Client: The patch I want to cover on this target, a bacterial DUF4926 domain-containing protein, has one glutamate set among mostly greasy strand residues. What faces it in our 93-residue minibinder?
The target's sequence: MTPNLLDVVVLNCDLPAHGLRRGDLGAVVDAPGPGAIVVEFVAASGRTQALVTLAPADVRAVADDDLVAVRSAAPKAS
The starting binder: DRVIEVTEELLEMGTRMGRQLFGEGRRFRILSVRMVLKEDRTVEVTMTVRMGGRERRYVRVFELDESDEAILKDEEKFSRRIAFKMLLHIALQ

Backbone model:
């Protein structure tokens, strides 16, 4: 149902305003209420790529058989 | 400098996350975490883990942006965000 705090999740949809795509990996860092989770996406440098409030349906739990791939993020507008 | 409060619950959640990231099942465990907020908008994280049967100590300094700073007054939320950064850093080593 609702993912737990610090669950590793995979984005189910593109979020181009954030430079994110379906398949990007993030972590649930907050659950402020029913139907809302806050997911952090982080670049390899440790820089926060995005902190996004999403519905649980917008992500799925990472699976044991998932391949973790590296993707270069598009530059974000300042 | 300010030491950020890190709870046992964070260690438990971070251990679960690390097991997802490292694929080692129950061999990964966080033993301790220290987070020190610096006045130059950075946080120094020291994390000691047991992984592959050995204790390992990692230290990393992360720069904070406005989204990180916006939640500093909620140390539980802040520490969860920083723990993910640190565990991802370790996974990439």
């Amino acid at each position: 149902m609702t993912p737990n705090l610090l669950d590793v999740v995979v984005l189910n949809c593109d979020l181009p305003a954030h430079g994110l795509r379906r398949g990007d990996l993030g972590a649930v860092v907050d659950a402020p209420g029913p139907g809302a989770i806050v997911v952090e996406f982080v670049a390899a440098s440790g820089r926060t790529q995005a902190l996004v409030t999403l519905a649980p349906a917008d992500v799925r739990a990472v699976a044991d058989d998932d391949l973790v791939a590296v993707r270069s993020a598009a530059p974000k507008a300042s | 400098d300010r030491v950020i409060e890190v709870t046992e619950e964070l260690l438990e959640m971070g251990t679960r996350m690390g097991r997802q990231l490292f694929g080692e099942g129950r061999r990964f465990r966080i033993l301790s975490v220290r987070m020190v907020l610096k006045e130059d908008r950075t946080v120094e994280v020291t994390m000691t883990v047991r992984m592959g049967g050995r204790e390992r100590r990692y230290v990393r300094v992360f720069e904070l942006d406005e989204s990180d700073e916006a939640i500093l007054k909620d140390e539980e939320k802040f520490s969860r965000r920083i723990a993910f950064k640190m565990l991802l850093h370790i996974a990439l080593q």

Consultant: That glutamate is the target's Glu40, and the binder's third helix meets it with two positive side chains, Arg81 and Lys85. Lys85 also hydrogen-bonds to Thr48 and to the backbone of Gly46 on the target. Between them on the helix, Phe84 covers the target's Leu25, Gly26, Ala27 and Val42. Further along, Lys77 and Arg80 pair with the target's Asp30. Helix 1 lays Met13, Met17, Gln20 and Leu21 against the target's Leu5, Leu6 and Val8. One oddity is the binder's Asp68, a negative charge close to Glu40. Nothing here has been measured: the structures and the binding calls alike are computed.

Client: Start with p.Leu10Met + p.Asp68Gly + p.Arg80Phe. Leu10 is on helix 1, at the edge of the contact. Good idea or bad idea for binding?

Consultant: Bad idea; predicted binding drops sharply, and the starting design stays the parent. Arg80 packs on the target's Leu5 and Leu6, bonds to the backbone of Val29 and pairs with Asp30. The variant has no reliable modelled pose, so its new contacts can't be read. Phenylalanine can't replace arginine's charge, which may contribute, but three swaps arrive together.

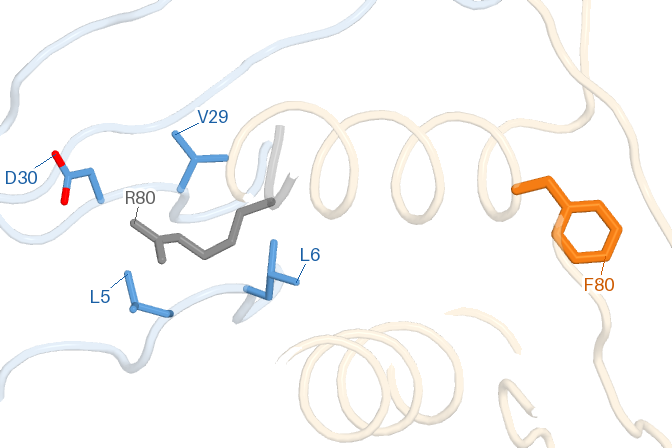
Close-up of p.Arg80Phe, laid onto the earlier design's pose, with the old side chain gray, the new one orange and the target's Leu5, Leu6, Val29 and Asp30 blue. Only one of the repeated predictions is pictured each time, with dashes for its possible hydrogen bonds; some don't hold up in repeat predictions, and the text doesn't count them.

Client: Next, p.Met17Ala + p.His89Trp. Met17 lies on the target's Leu6 and Val8, while His89, on helix 3, has no steady contact. How does the variant compare with the parent?

Consultant: It probably outperforms it, so both swaps are carried forward. The contacts don't say why: Ala17 only grazes Leu6 and Val8, Trp89 still has no steady target contact, and Gln20 and Phe84 each lose a contact, with Val62 and Glu40 respectively.

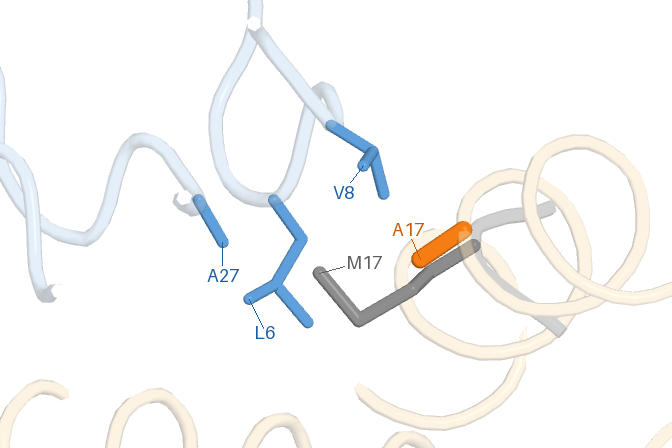
Close-up of p.Met17Ala beside the target's Leu6, Val8 and Ala27.

Client: On that new parent, does p.Gln20Arg + p.Phe84Trp hold the target more tightly?

Consultant: Seemingly not; the predicted grip stays similar, and the parent is kept. Gln20 bonds to the backbone of the target's Val8. Arg20 instead reaches the backbone of Val62 and forms a salt bridge with Asp64. Trp84 still covers Phe84's patch and adds Val8 and Glu40, including a bond to Glu40's backbone. Meanwhile the binder's Leu21 loses its packing on Val8 and Leu25, which may offset the gains.

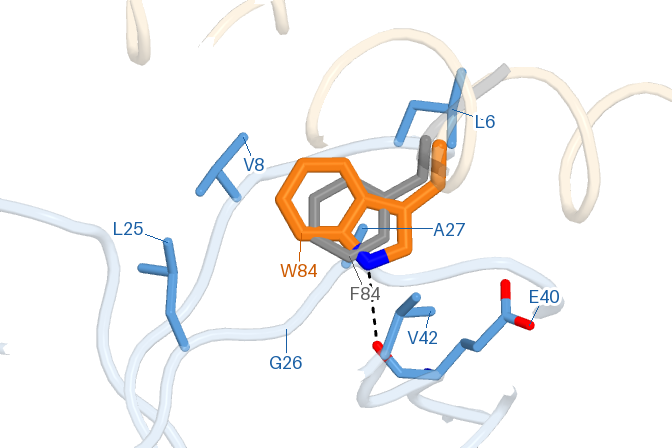
Close-up of p.Phe84Trp among the target's Leu6, Val8, Leu25, Gly26, Ala27, Glu40 and Val42.

Client: And p.Gln20Arg + p.Leu88Val? Leu88 sits on helix 3, against the target's Val42. Good or bad?

Consultant: Neither, really; predicted binding holds steady and the parent stays. Arg20 makes the same new contacts with Val62 and Asp64. Val88 still packs on Val42, as a smaller greasy side chain plausibly can, though the neighbouring Lys85 loses its own packing there.

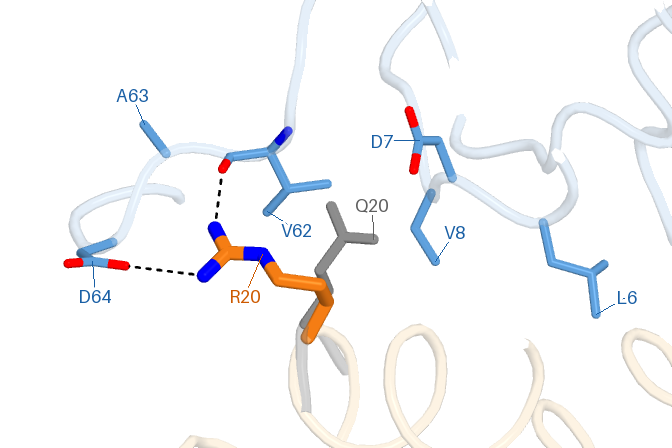
Close-up of p.Gln20Arg near the target's Leu6, Asp7, Val8, Val62, Ala63 and Asp64.

Client: Keep the valine but change its neighbour: p.Lys85Arg + p.Leu88Val. Both versions of residue 85 are positive. Better than the parent?

Consultant: It probably underperforms it by a wide margin, so the parent stands. Arg85 keeps the salt bridge with the target's Glu40 and the bond to Thr48, but the bond to Gly46's backbone gives way to simple packing. Leu21 and Phe84 also lose contact with Leu25. Val88 packs as before, so the larger arginine is the likelier problem, though this pair doesn't isolate it.

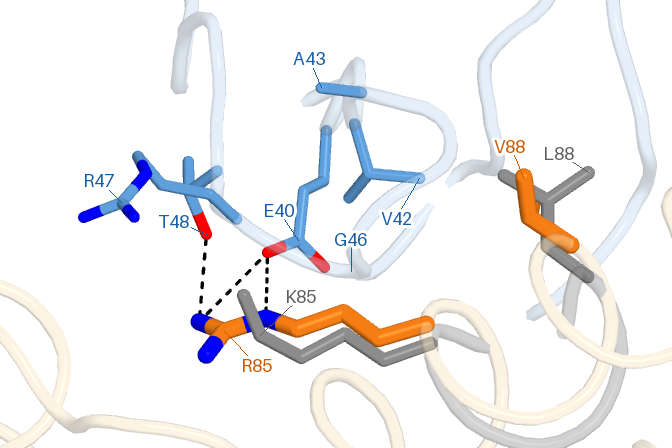
Close-up of p.Lys85Arg and p.Leu88Val with the target's Glu40, Val42, Ala43, Gly46, Arg47 and Thr48.

Client: Does p.Glu5Arg + p.Gln20Arg + p.Leu88Val tighten the grip? Glu5 is in a loop with no steady target contact.

Consultant: Seemingly not; the predicted grip is about the same, and the parent remains. Arg5 also finds no steady contact. Arg20 again pairs with the target's Asp64, and Val88 stays on Val42. Set beside the same pair without the loop swap, charge at position 5 appears to matter little.

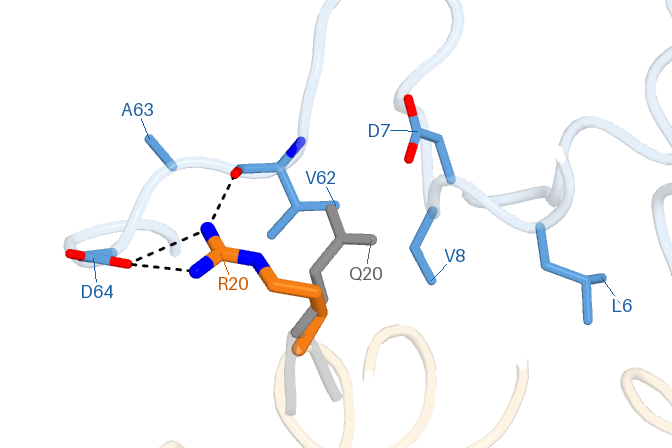
Close-up of p.Gln20Arg in the three-swap variant, with the target's Leu6, Asp7, Val8, Val62, Ala63 and Asp64.

Client: What about p.Ser67Gly + p.Asp68Glu + p.Leu88Phe? Ser67 and Asp68 are on helix 2, near the target's Thr48 and Glu40. Good idea?

Consultant: Neither good nor bad by prediction; binding stays level and nothing is carried forward. Glu68 gains a bond to Thr48 but remains a negative charge near Glu40. Phe88 spreads from Val42 onto Leu25, as a larger greasy ring can. Against that, Gly67 makes no steady contact and Lys85 loses its salt bridge with Glu40.

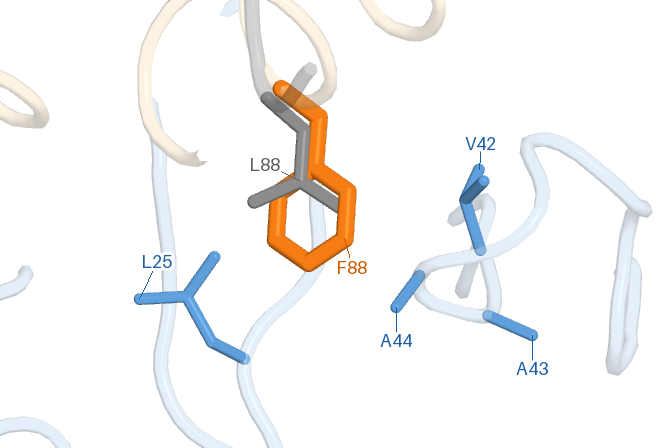
Close-up of p.Leu88Phe against the target's Leu25, Val42, Ala43 and Ala44.

Client: Then p.Lys85Arg + p.Leu88Asn, which puts a polar side chain over the target's Val42. How does it rank?

Consultant: It probably falls far short of the parent, which stays. Arg85 keeps Glu40, Val42 and Thr48 but loses the bond to Gly46's backbone. Asn88 still touches Val42, though a polar group suits that greasy surface less well. A new salt bridge from the binder's Arg16 to Asp7 doesn't rescue the prediction.

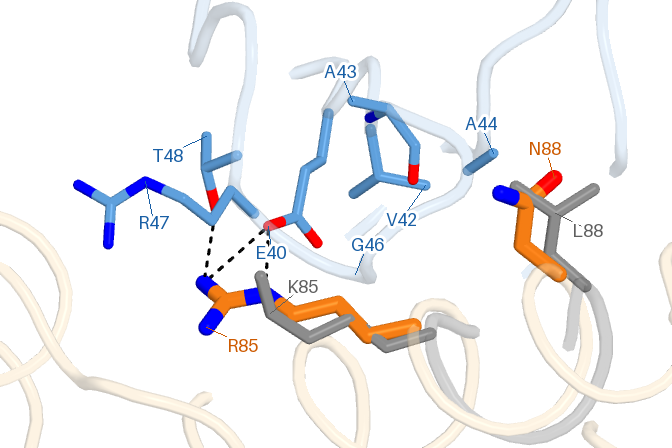
Close-up of p.Lys85Arg and p.Leu88Asn near the target's Glu40, Val42, Ala43, Ala44, Gly46, Arg47 and Thr48.

Client: Does p.Leu21Ile + p.Phe84Lys hold on more tightly? Leu21 packs on the target's Val8 and Leu25.

Consultant: Seemingly not; the predicted grip loosens badly, and the parent is unchanged. No trustworthy pose emerges, so the new contacts are unknown. Phe84 is an aromatic side chain on a mostly greasy patch, and a charged lysine is probably a poor substitute, although Leu21 changes too.

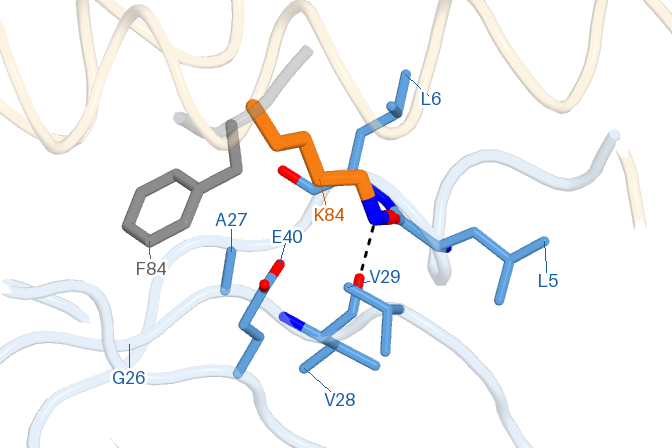
Close-up of p.Phe84Lys by the target's Leu5, Leu6, Gly26, Ala27, Val28, Val29 and Glu40.

Client: Now p.Asp68Thr + p.Arg80Phe + p.Arg81Ile, which removes one negative and two positive charges. Good or bad?

Consultant: Bad idea; predicted binding drops, and the parent stays. Thr68 gains a bond to the target's Thr48. Phe80 packs on Leu5, Leu6 and Val29 but loses the bond to Val29's backbone. Ile81 keeps its packing on Val29, Glu40 and Leu51, yet loses both the salt bridge with Glu40 and the bond to Thr48. Lost polar contacts are a reasonable explanation, with the blame unassigned among the swaps.

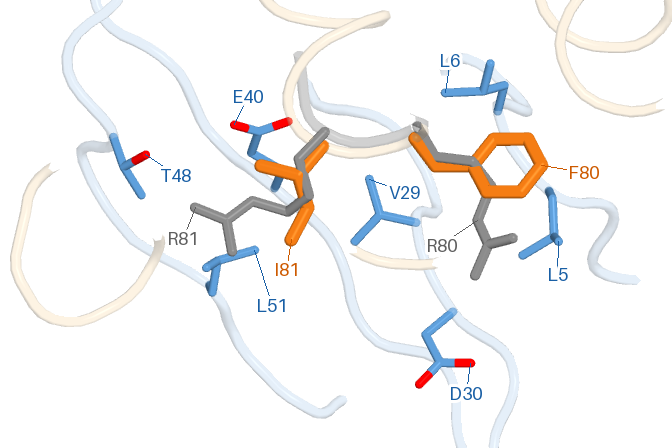
Close-up of p.Arg80Phe and p.Arg81Ile with the target's Leu5, Leu6, Val29, Asp30, Glu40, Thr48 and Leu51.

Client: Suppose Arg80 keeps its charge: p.Arg16Met + p.Arg60Met + p.Arg80Lys. Arg16 bonds to the backbone of the target's Leu5, and Arg60, on a strand, sits near Ser45. Better than the parent?

Consultant: It probably does much worse, so the parent holds. Lys80 packs only on Leu5, losing Leu6 and the bond to Val29's backbone. Met16 loses its backbone bond, as an uncharged, nonpolar side chain would. Met60 stays marginal, like Arg60. Positive charge alone doesn't seem to replace Arg80, but Arg16 may share the blame.

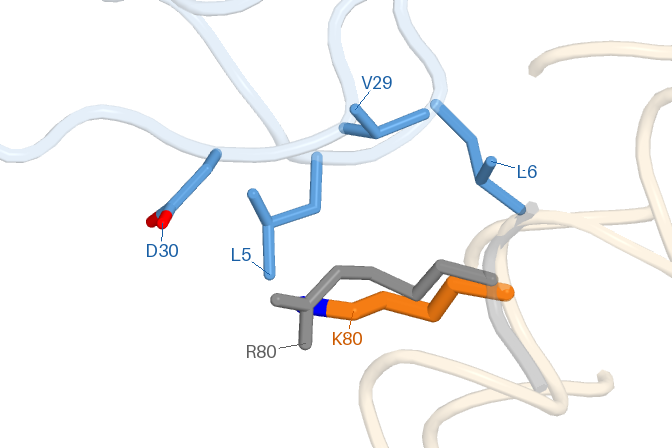
Close-up of p.Arg80Lys near the target's Leu5, Leu6, Val29 and Asp30.

Client: Does p.Ser67Pro + p.Arg81Tyr + p.Leu88Arg improve the grip?

Consultant: Seemingly not; it stays similar by prediction, and the parent is kept. Tyr81 packs on the target's Val29 and Leu51 but gives up Glu40 and Thr48. Arg88 moves from Val42 to Leu25, and Lys85 loses its salt bridge with Glu40. In return, Pro67 packs on Thr48 and Leu51, and the binder's Asp65 bonds to Thr48. Those gains may balance the losses.

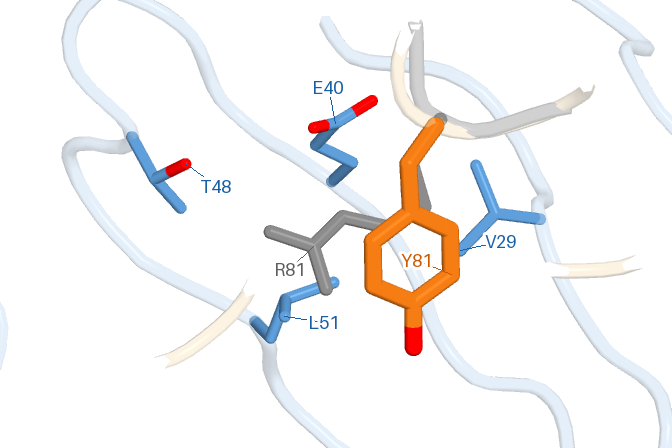
Close-up of p.Arg81Tyr around the target's Val29, Glu40, Thr48 and Leu51.

Client: Next, p.Gln20Arg + p.Asp68Leu + p.Lys77Leu. Lys77 forms a salt bridge with the target's Asp30. Good idea or bad idea?

Consultant: Good idea; predicted affinity rises, and all three swaps enter the parent. Arg20 again pairs with Asp64 and bonds to Val62's backbone. Leu77 gives up the salt bridge but packs on Val29 as well as Asp30. Leu68 has no steady contact, yet it removes the negative charge near Glu40, which may help. Arg20 came with level results before, so the leucines are candidates for the gain, but neither is tested alone.

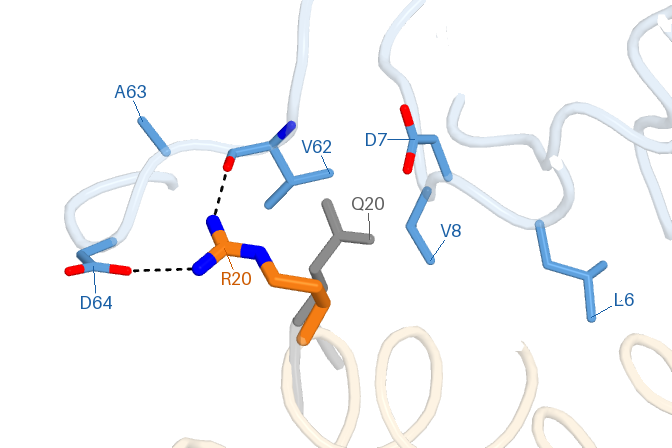
Close-up of p.Gln20Arg in this variant, with the target's Leu6, Asp7, Val8, Val62, Ala63 and Asp64.

Client: From that parent, how does p.Arg80Val + p.Lys85Met + p.Leu92Trp fare? Leu92 packs on the target's Ala44.

Consultant: It probably underperforms the parent heavily and is dropped. There is no dependable pose to compare. Valine and methionine can't supply the charges that Arg80 and Lys85 offer Asp30 and Glu40, a likely cost, while Trp92's share is unknown.

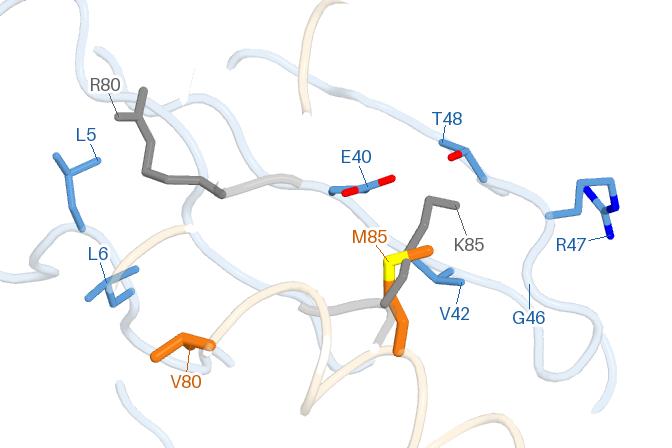
Close-up of p.Arg80Val and p.Lys85Met with the target's Leu5, Leu6, Glu40, Val42, Gly46, Arg47 and Thr48.

Client: And p.Leu10Ile + p.Arg16Lys + p.Lys85Glu: a tighter hold?

Consultant: Seemingly not; the predicted grip weakens greatly, and the parent stays. Again the pose is too uncertain to read. Glu85 would put a negative charge where Lys85 meets the target's Glu40, so repulsion is a fair suspicion, with two other swaps alongside.

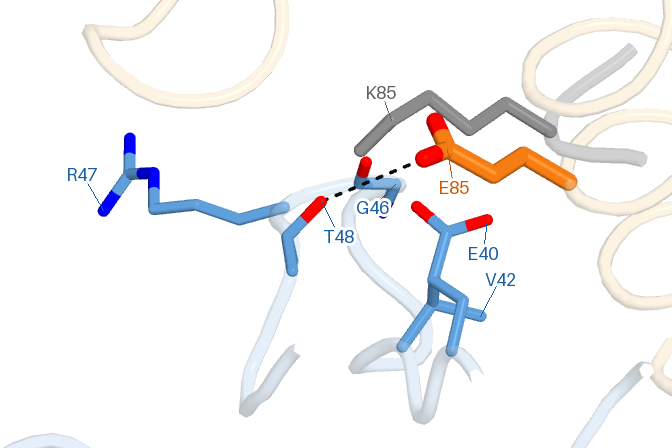
Close-up of p.Lys85Glu facing the target's Glu40, Val42, Gly46, Arg47 and Thr48.

Client: Try p.Glu66Pro + p.Ser79Ala + p.Leu88Lys. Glu66 and Ser79 have no steady target contact. Good or bad?

Consultant: Bad idea; predicted binding falls steeply, and the parent is retained. Lys88 still packs on the target's Val42 and even gains a bond to its backbone. Pro66 and Ala79 touch nothing steadily, and Leu21 loses Val8. These contacts don't account for so large a drop.

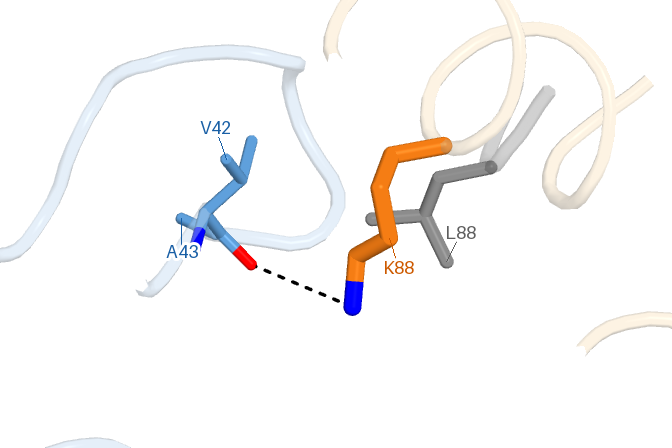
Close-up of p.Leu88Lys beside the target's Val42 and Ala43.

Client: So which design leads overall?

Consultant: The parent carrying p.Met17Ala + p.His89Trp + p.Gln20Arg + p.Asp68Leu + p.Lys77Leu, predicted to bind far better than the start.
Its sequence: DRVIEVTEELLEMGTRAGRRLFGEGRRFRILSVRMVLKEDRTVEVTMTVRMGGRERRYVRVFELDESLEAILKDEELFSRRIAFKMLLWIALQ

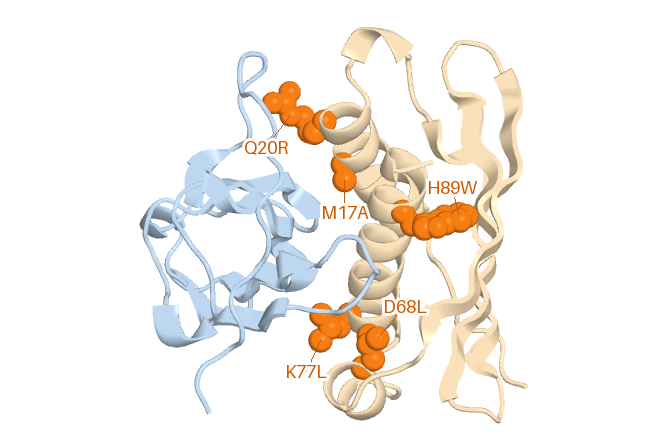
The whole final complex, with the target pale blue, the binder pale orange and the side chains that differ from the start shown as orange spheres.

Client: What does this target want from a binder, then?

Consultant: The predictions favor a third helix that matches charge and grease in turn. Keep Arg80 for the target's Leu5, Leu6, Val29 and Asp30: variants with phenylalanine, lysine or valine there all rank lower, though always with other swaps. Keep Lys85 for Glu40, Gly46 and Thr48; arginine, methionine and glutamate each appear only in variants that fall far behind. Position 84 wants a large aromatic over Leu25, Gly26, Ala27 and Val42, and lysine there looks risky. Arg81 suits Glu40 and Thr48, but tyrosine can pass when other contacts change with it.

Position 88 accepts valine or phenylalanine against Val42, and even arginine in one mixture; asparagine and lysine appear only in variants that do badly. Leucine at 77 suits Val29, and arginine at 20 offers a partner for Asp64 without a proven gain of its own. Avoid placing an acid at 85 opposite Glu40. Replacing the acid at 68 is less settled, since leucine appears in a better variant, glutamate in a level one, and glycine and threonine in worse ones.